The target was a DUF4102 domain-containing protein from Paracoccus.

Target sequence: MRNRERLTEKLVRAAERRVKAWQIFDTEVLGLSICIYPSGGRSFMFDYRAAGRQRRLTIGRWPEWNVTAARERAKALRRVIDSGLDPLSEREEIREAPRFPDLVDR

Starting nanobody, numbered sequentially along the chain: QVQLVESGGGLVQPGGSLRLSCVASGFTDDNYALNWFRQAPGKEREFVAGVLSLIGFPYYADSVKGRFTVSRDDAKNTVYLQMNSLKPEDTGVYYCKRTEAKTRRTLWGQGTQVTVSS

Backbone model:
Amino acid sequence: MRNRERLTEKLVRAAERRVKAWQIFDTEVLGLSICIYPSGGRSFMFDYRAAGRQRRLTIGRWPEWNVTAARERAKALRRVIDSGLDPLSEREEIREAPRFPDLVDR
Amino acid sequence: QVQLVESGGGLVQPGGSLRLSCVASGFTDDNYALNWFRQAPGKEREFVAGVLSLIGFPYYADSVKGRFTVSRDDAKNTVYLQMNSLKPEDTGVYYCKRTEAKTRRTLWGQGTQVTVSS
């Protein structure tokens, strides 16, 4: 069961670290969460599905990124990913030598 | 008609810096992913760094985080890879790859050699 709450600066600042990393998912922007690490560090994450796979990106560390900025970034990421450009697919693509036939669009 | 051209490779000593350029021409879709890959002899091509053009979202392989930076000059249709603190392990042919959202087109450049050696 996932922790879900409307993210605010107060909530993110006050969330207590635990023995293991844990997350609070935002109720306003689906897929957005703050991950609280045992070290006390906190990072905004964005979960999404693309090409039938569940994927996760790090948006940035709190407080360099605040809740408002993280929400804006997550919404922008969703639009670009929905347009067909998944950054994790690009990272996982081709690790072989270039092949002439495979470099041409099918 | 459509073209990607890498440049800026060369021979540098460990700890040195290079800036690679990927110049695009003939493309019409401003919503693209531009990715840098590299390949050393006898090894598989590996992802290095990339950017989602529309929102300026950069992403990096763990091996280059903190050392490499992707940037863009939209007026010149150019994506840069700034490579600092270079190591012998960074040696290889560096390729840029552009994937456009609307056209679904994917193209590769011909590559530029980077050699990090004493």

All structures and binding effects described here were computed estimates and would need confirmation by experiment.

Following mutation of the binder's tyrosine 59 to valine, the target was predicted to be bound far worse than by the starting design. In CDR2, Tyr59 had rested against the target's Pro87 and Arg91, whereas the valine candidate could not be placed reliably. A short, branched side chain probably lacked the ring's reach and surface.

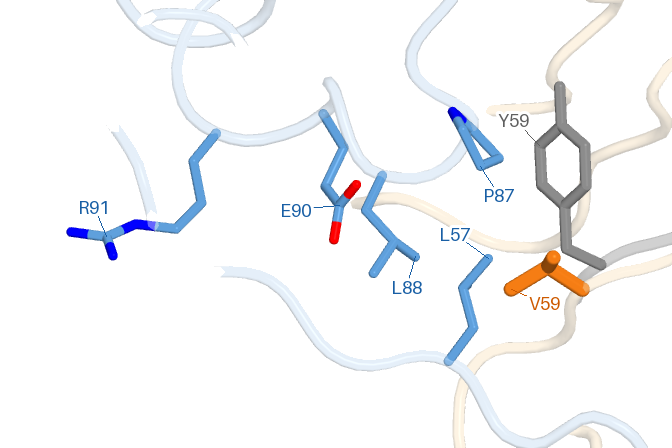
Tyrosine 59 to valine near target Pro87 and Arg91, with the old side chain gray, the new one orange and target residues blue. Only one of the repeated predictions is pictured each time, with dashes for its possible hydrogen bonds; only those that persist from model to model count as bonds in the text.

As a result of changing phenylalanine 57 to leucine in CDR2, predicted affinity was gained. The ring had touched the target's Leu57, Arg73 and Leu77, of which leucine retained only Arg73. The binder shifted, losing hydrogen bonds from its Asn35 to target Glu90 and from its Ile55 backbone to target Arg73, along with Ile55's contact with target Leu77. These losses did not explain the gain, but the candidate became the running best.

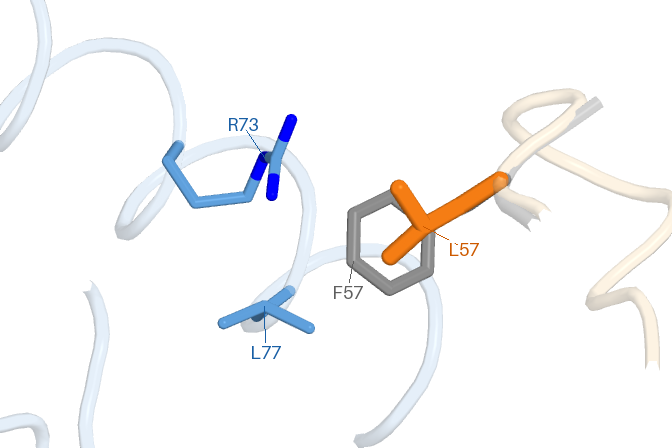
Phenylalanine 57 to leucine beside target Arg73 and Leu77, with the old binder overlaid on the new pose.

After mutation of threonine 99 to arginine in CDR3, modelled affinity was higher. Threonine had hydrogen-bonded to the target's Glu90; arginine lay against it and formed a salt bridge, suggesting that a long, positive side chain suited this acidic site. The binder's Lys97 also gained a hydrogen bond to the backbone of target Glu93, and its Trp108 met target Ile94 and Glu96. The mutation was carried forward.

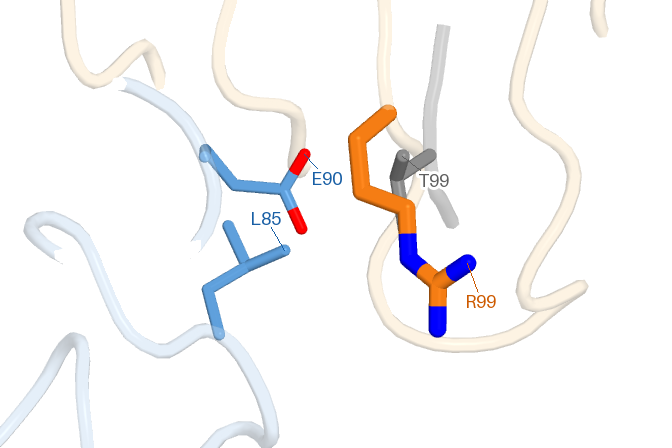
Threonine 99 to arginine beside target Leu85 and Glu90.

Following mutation of asparagine 31 to glutamine in CDR1, binding was expected to be much weaker than for the running best. Asn31 had hydrogen-bonded to the target's Ser83, and the candidate had no dependable binding geometry. Since glutamine offers the same amide one carbon farther out, this position appeared sensitive to length.

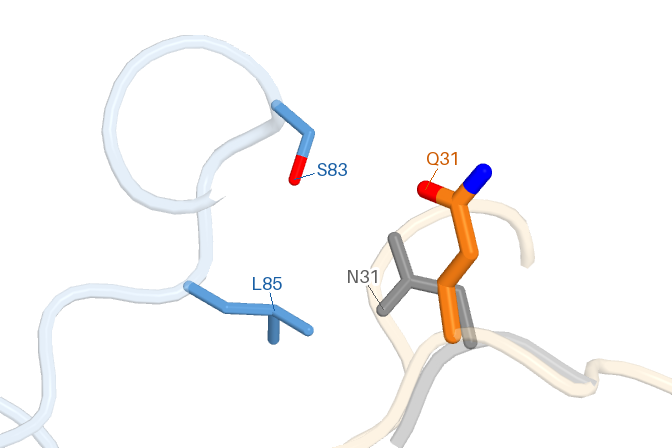
Asparagine 31 to glutamine near target Ser83 and Leu85.

As a result of changing asparagine 31 to tyrosine, tyrosine 32 to methionine, leucine 57 to glutamate and arginine 99 to histidine, much predicted affinity was lost. No convincing complex emerged. The replaced side chains had bonded to the target's Ser83, brushed Leu85, touched Arg73 and paired with Glu90, respectively. Histidine, shorter and mostly neutral, would poorly replace arginine, although no mutation could be blamed individually.

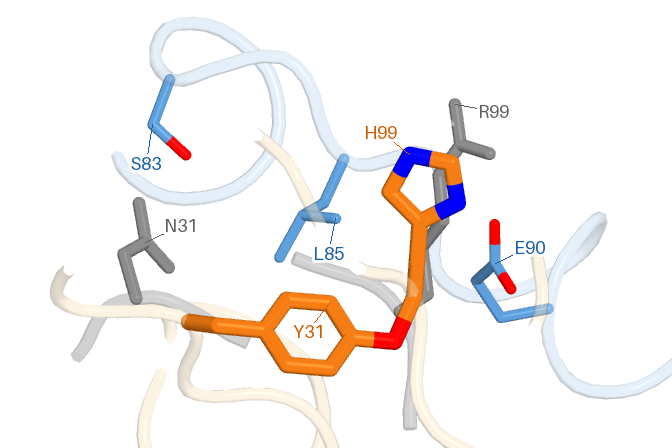
Arginine 99 to histidine and asparagine 31 to tyrosine, overlaid on the earlier pose near target Ser83, Leu85 and Glu90.

After mutation of leucine 54 to threonine in CDR2, computed affinity was lower. Leucine had leaned on the target's Arg79 and Val80, while threonine only grazed Val80. The smaller, more polar side chain presumably covered this helical surface less effectively.

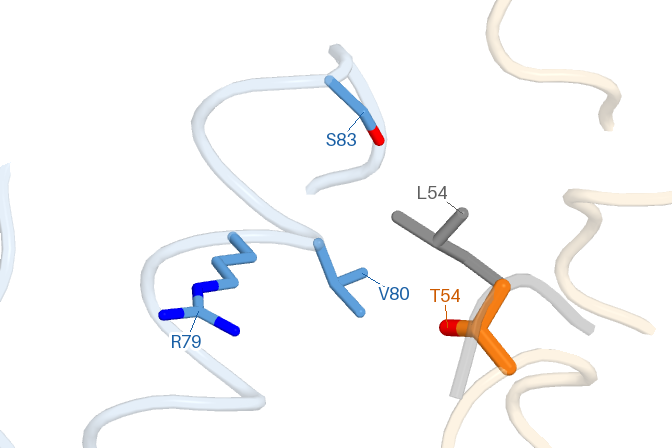
Leucine 54 to threonine near target Arg79, Val80 and Ser83.

Following mutation of asparagine 35 to tyrosine in CDR1, the target was predicted to be bound much more weakly. Asn35 had only lightly touched the target's Glu90 and Arg91, yet replacing it left the binding arrangement uncertain. There may have been too little room for an aromatic ring.

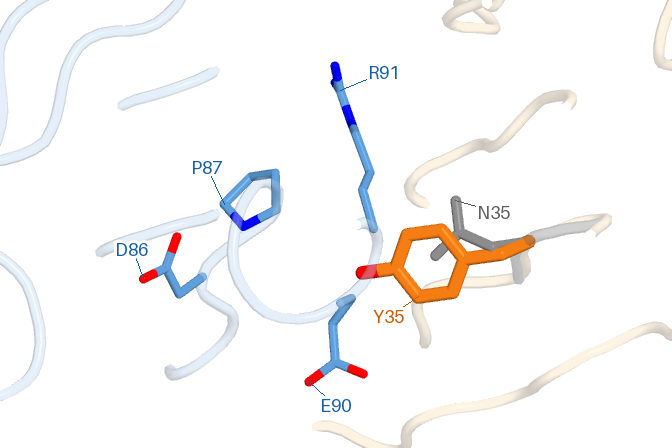
Asparagine 35 to tyrosine, overlaid on the earlier pose near target Glu90 and Arg91.

As a result of changing aspartate 30 to serine, leucine 57 to phenylalanine, arginine 105 to glutamate and leucine 107 to aspartate, predicted affinity increased. The restored CDR2 ring again reached the target's Leu57 and Leu77 as well as Arg73. The backbones of binder Ile55 and Gly56 gained hydrogen bonds to target Arg73, and binder Tyr59 gained contact with target Pro87, while binder Leu54 lost target Arg79. Positions 30 in CDR1 and 105 and 107 in CDR3 made no persistent contact before or after. Phenylalanine offered the most visible explanation, but leucine had earlier been preferred, so the credit remained unassigned. All four mutations entered the running best.

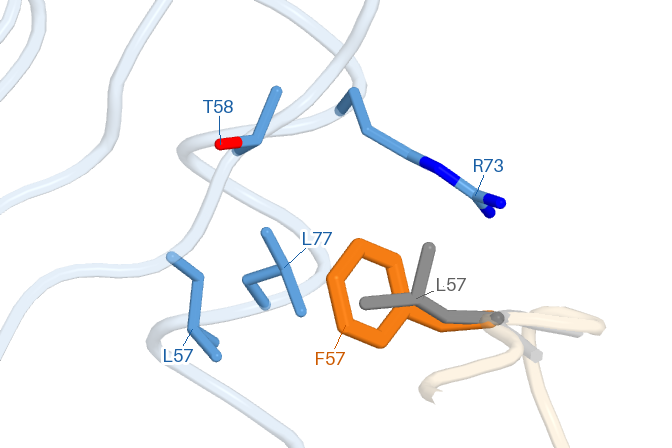
Leucine 57 to phenylalanine near target Leu57, Arg73 and Leu77, with the old binder overlaid on the new pose.

After mutation of tyrosine 32 to asparagine, phenylalanine 57 to leucine, tyrosine 59 to glycine and arginine 99 to tyrosine, expected affinity was far lower, and the binder's placement was unresolved. The candidate gave up the rings that had met the target's Leu77 and Pro87, and an arginine that by now touched target Leu85 and formed salt bridges with both Glu90 and Glu93. These effects could not be separated.

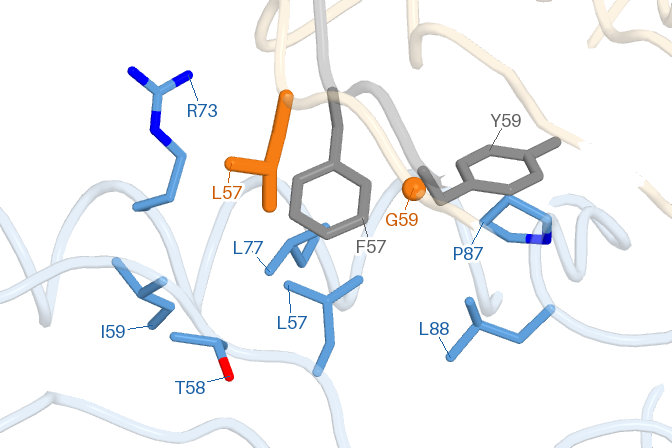
Phenylalanine 57 to leucine and tyrosine 59 to glycine near target Leu57, Arg73, Leu77 and Pro87.

Following mutation of tyrosine 32 to arginine in CDR1, modelled binding was far poorer than for the running best, with no trustworthy complex. Tyr32 had merely brushed the target's Leu85, so its contacts did not explain so large a loss. The ring may instead have supported the binder's own loops.

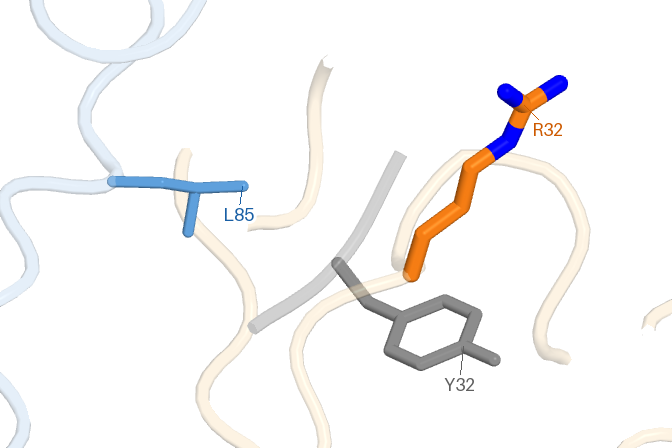
Tyrosine 32 to arginine, overlaid on the earlier pose near target Leu85.

As a result of changing asparagine 31 to methionine, alanine 33 to methionine, leucine 52 to tyrosine and arginine 104 to tyrosine, predicted affinity fell sharply. No reliable arrangement was found. Previously, the binder's Asn31 had bonded to target Ser83 and its Arg104 had skimmed Ser83 and Gly84. Its Ala33 had sat against target Glu90, and its Leu52 against Val80, Leu85 and Pro87. Enlarging these two closely fitted residues might have caused crowding, though neither change was isolated.

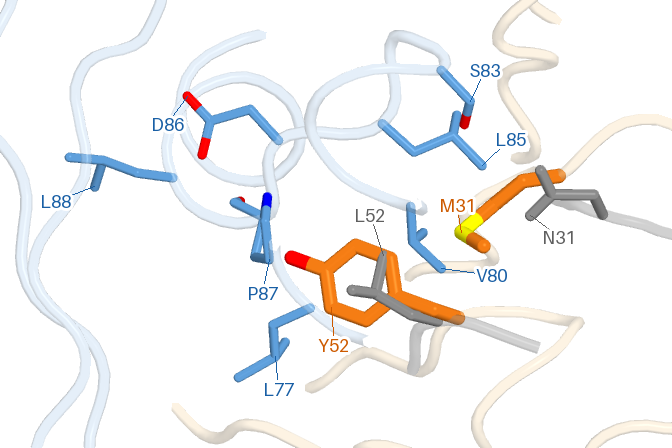
Leucine 52 to tyrosine and asparagine 31 to methionine, overlaid on the earlier pose near target Val80, Ser83, Leu85 and Pro87.

After mutation of phenylalanine 57 to leucine, proline 58 to threonine, arginine 99 to threonine and aspartate 107 to leucine, computed affinity was much lower. The binder shifted, its new Leu57 only grazing target Arg73 and Leu77, and its Thr99 offering a hydrogen bond to Glu90 in place of the salt bridges. Position 58 lost its faint contact with target Arg73, while 107 remained unengaged. Binder Phe37 left target Arg91 and Ile94, and Ile55 lost its backbone bond to Arg73. New contacts from binder Leu54 to target Arg79 and binder Arg104 to target Gly84 apparently did not compensate.

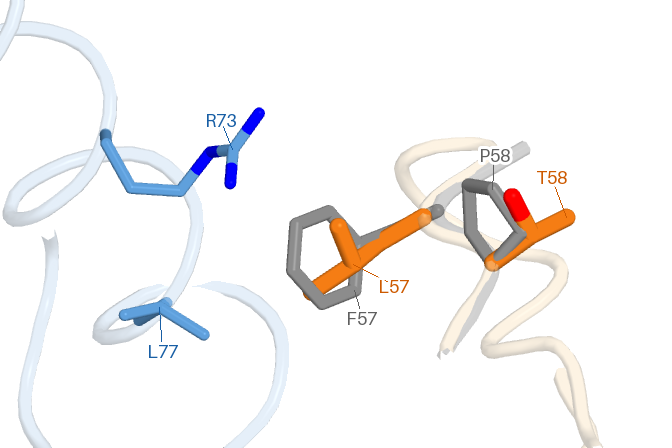
Phenylalanine 57 to leucine and proline 58 to threonine near target Arg73 and Leu77, with the old binder overlaid on the new pose.

Following mutation of tyrosine 32 to glycine, asparagine 35 to serine, tyrosine 59 to glutamine and arginine 99 to valine, the target was expected to be bound far less well, in no well-defined orientation. Positions 32 and 35 had made only light contacts, but Tyr59 had covered the target's Pro87, and valine could not reproduce arginine's pairing with target Glu90 and Glu93. Several losses may have combined.

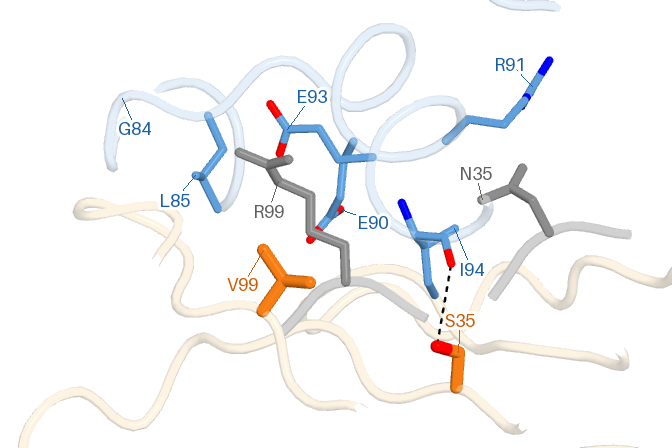
Arginine 99 to valine and asparagine 35 to serine near target Leu85, Glu90, Arg91 and Glu93.

As a result of changing alanine 33 to aspartate in CDR1, predicted affinity dropped steeply, and the complex could not be modelled with confidence. Alanine's methyl group had lain against the target's Glu90. Aspartate would bring extra bulk and a like charge to that glutamate, making crowding and repulsion plausible causes.

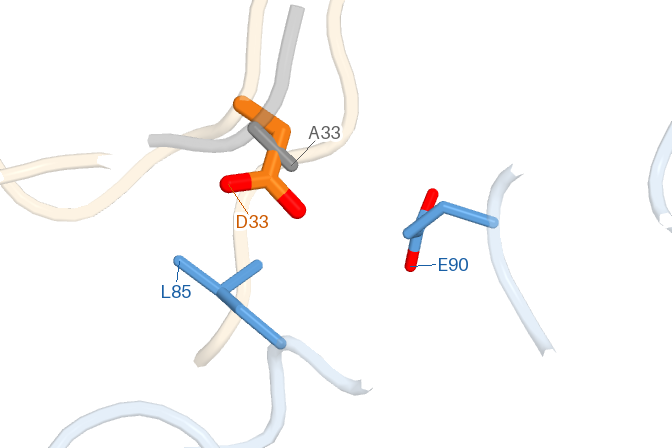
Alanine 33 to aspartate, overlaid on the earlier pose near target Leu85 and Glu90.

After mutation of asparagine 31 to glycine, glycine 56 to serine, lysine 97 to valine and arginine 99 to glutamine, modelled affinity was far lower and the geometry uncertain. Asn31 had bonded to the target's Ser83, and the Gly56 backbone to Arg73. In CDR3, Lys97 had engaged both the backbones and the carboxylates of target Glu90 and Glu93. Neutralizing it together with Arg99 probably mattered, although the other mutations could also have contributed.

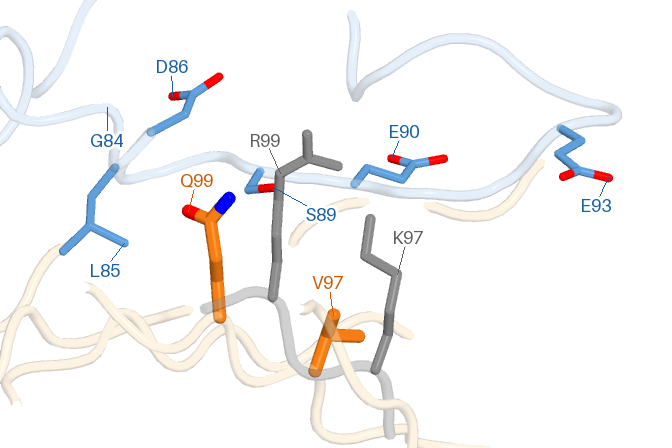
Arginine 99 to glutamine and lysine 97 to valine near target Leu85, Glu90 and Glu93.

Following mutation of tyrosine 32 to valine, leucine 52 to proline, phenylalanine 57 to serine and arginine 99 to leucine, predicted binding was much worse than for the running best. No credible pose resulted. Proline and serine removed hydrophobic bulk that had met the target's Val80 and Leu77, respectively, while leucine offered no charge for target Glu90 and Glu93. Their shares, and that of position 32, remained unknown.

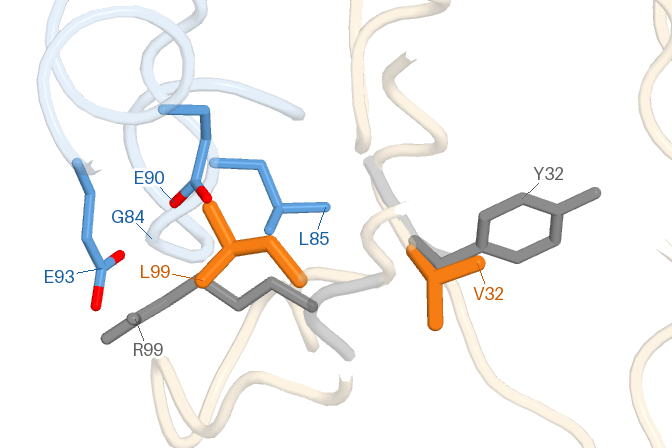
Arginine 99 to leucine and tyrosine 32 to valine, overlaid on the earlier pose near target Leu85, Glu90 and Glu93.

As a result of changing proline 58 to isoleucine, arginine 99 to threonine, arginine 104 to glycine and threonine 106 to alanine, a large amount of computed affinity was lost. Thr99 still touched the target's Leu85 but made no salt bridges, and the other positions lost their marginal contacts. As the binder shifted, its Phe37 left target Arg91 and its Lys97 lost the hydrogen bonds to the Glu90 and Glu93 backbones. A weakened hold on these glutamates was a likely contributor.

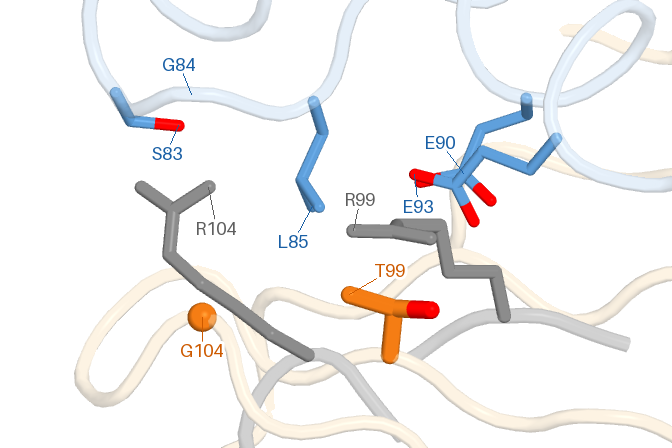
Arginine 99 to threonine and arginine 104 to glycine near target Ser83, Gly84, Leu85, Glu90 and Glu93.

After mutation of tyrosine 59 to phenylalanine, predicted affinity was far lower. Without its hydroxyl, the ring contacted the target's Arg91 instead of Pro87. Binder Gly56 lost its backbone bond to target Arg73, binder Phe57 left target Leu57, and binder Lys97 lost its bond to the target's Glu93 backbone. An aromatic ring alone thus seemed insufficient; the hydroxyl may have helped position it, although no hydrogen bond from it to the target had been identified.

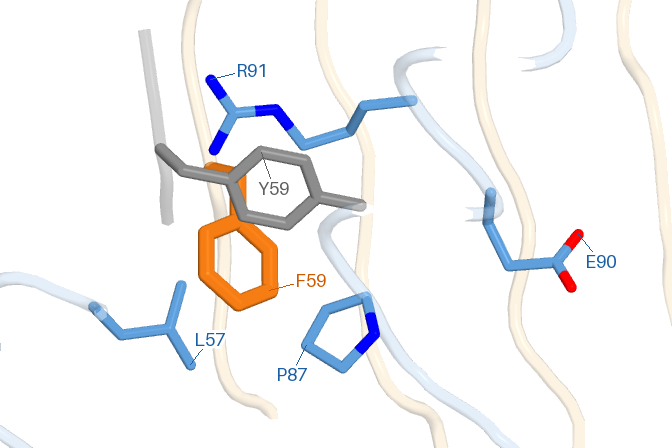
Tyrosine 59 to phenylalanine near target Pro87 and Arg91.

The best design overall was the eighth candidate, predicted with a confident interface to bind far better than the starting nanobody. It differed from the start by aspartate 30 to serine, threonine 99 to arginine, arginine 105 to glutamate and leucine 107 to aspartate, position 57 having returned to phenylalanine.

Final sequence: QVQLVESGGGLVQPGGSLRLSCVASGFTDSNYALNWFRQAPGKEREFVAGVLSLIGFPYYADSVKGRFTVSRDDAKNTVYLQMNSLKPEDTGVYYCKRREAKTRETDWGQGTQVTVSS

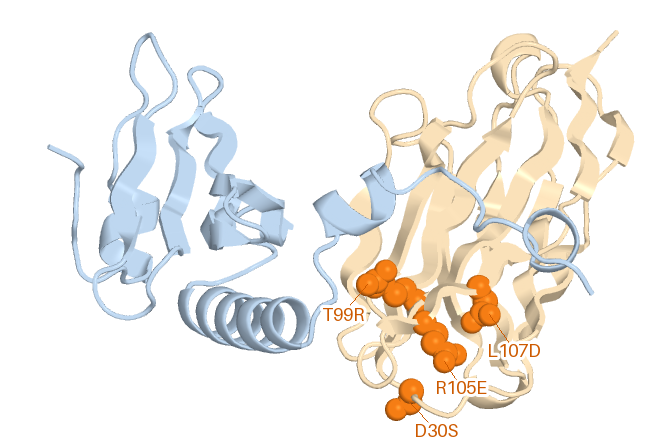
The final complex, with the target pale blue, the binder pale orange and side chains differing from the start shown as orange spheres.

Taken together, the predictions favored long, positive side chains at binder positions 97 and 99, facing the target's Glu90 and Glu93, with arginine 99 the only retained change tested alone. They also favored a hydrophobic CDR2, in which Leu52, Leu54 and Ile55 gathered around target Val80 and backbone groups at 55 and 56 bonded to Arg73. Binder position 57 accepted leucine or phenylalanine depending on context, whereas 59, against target Pro87, appeared to need tyrosine specifically. In CDR1, the preference was for asparagine 31 at target Ser83, tyrosine at 32, and compact, uncharged residues at 33 and 35. Framework residues Phe37, Arg45, Phe47 and Trp108 completed the modelled interface along the target's stretch from Arg91 to Glu96, but were never varied. The predictions argued against a longer side chain at binder position 31, a negative charge at 33, a bulky ring at 35, a small polar residue at 54, and giving up the positive charges opposite the target's glutamates.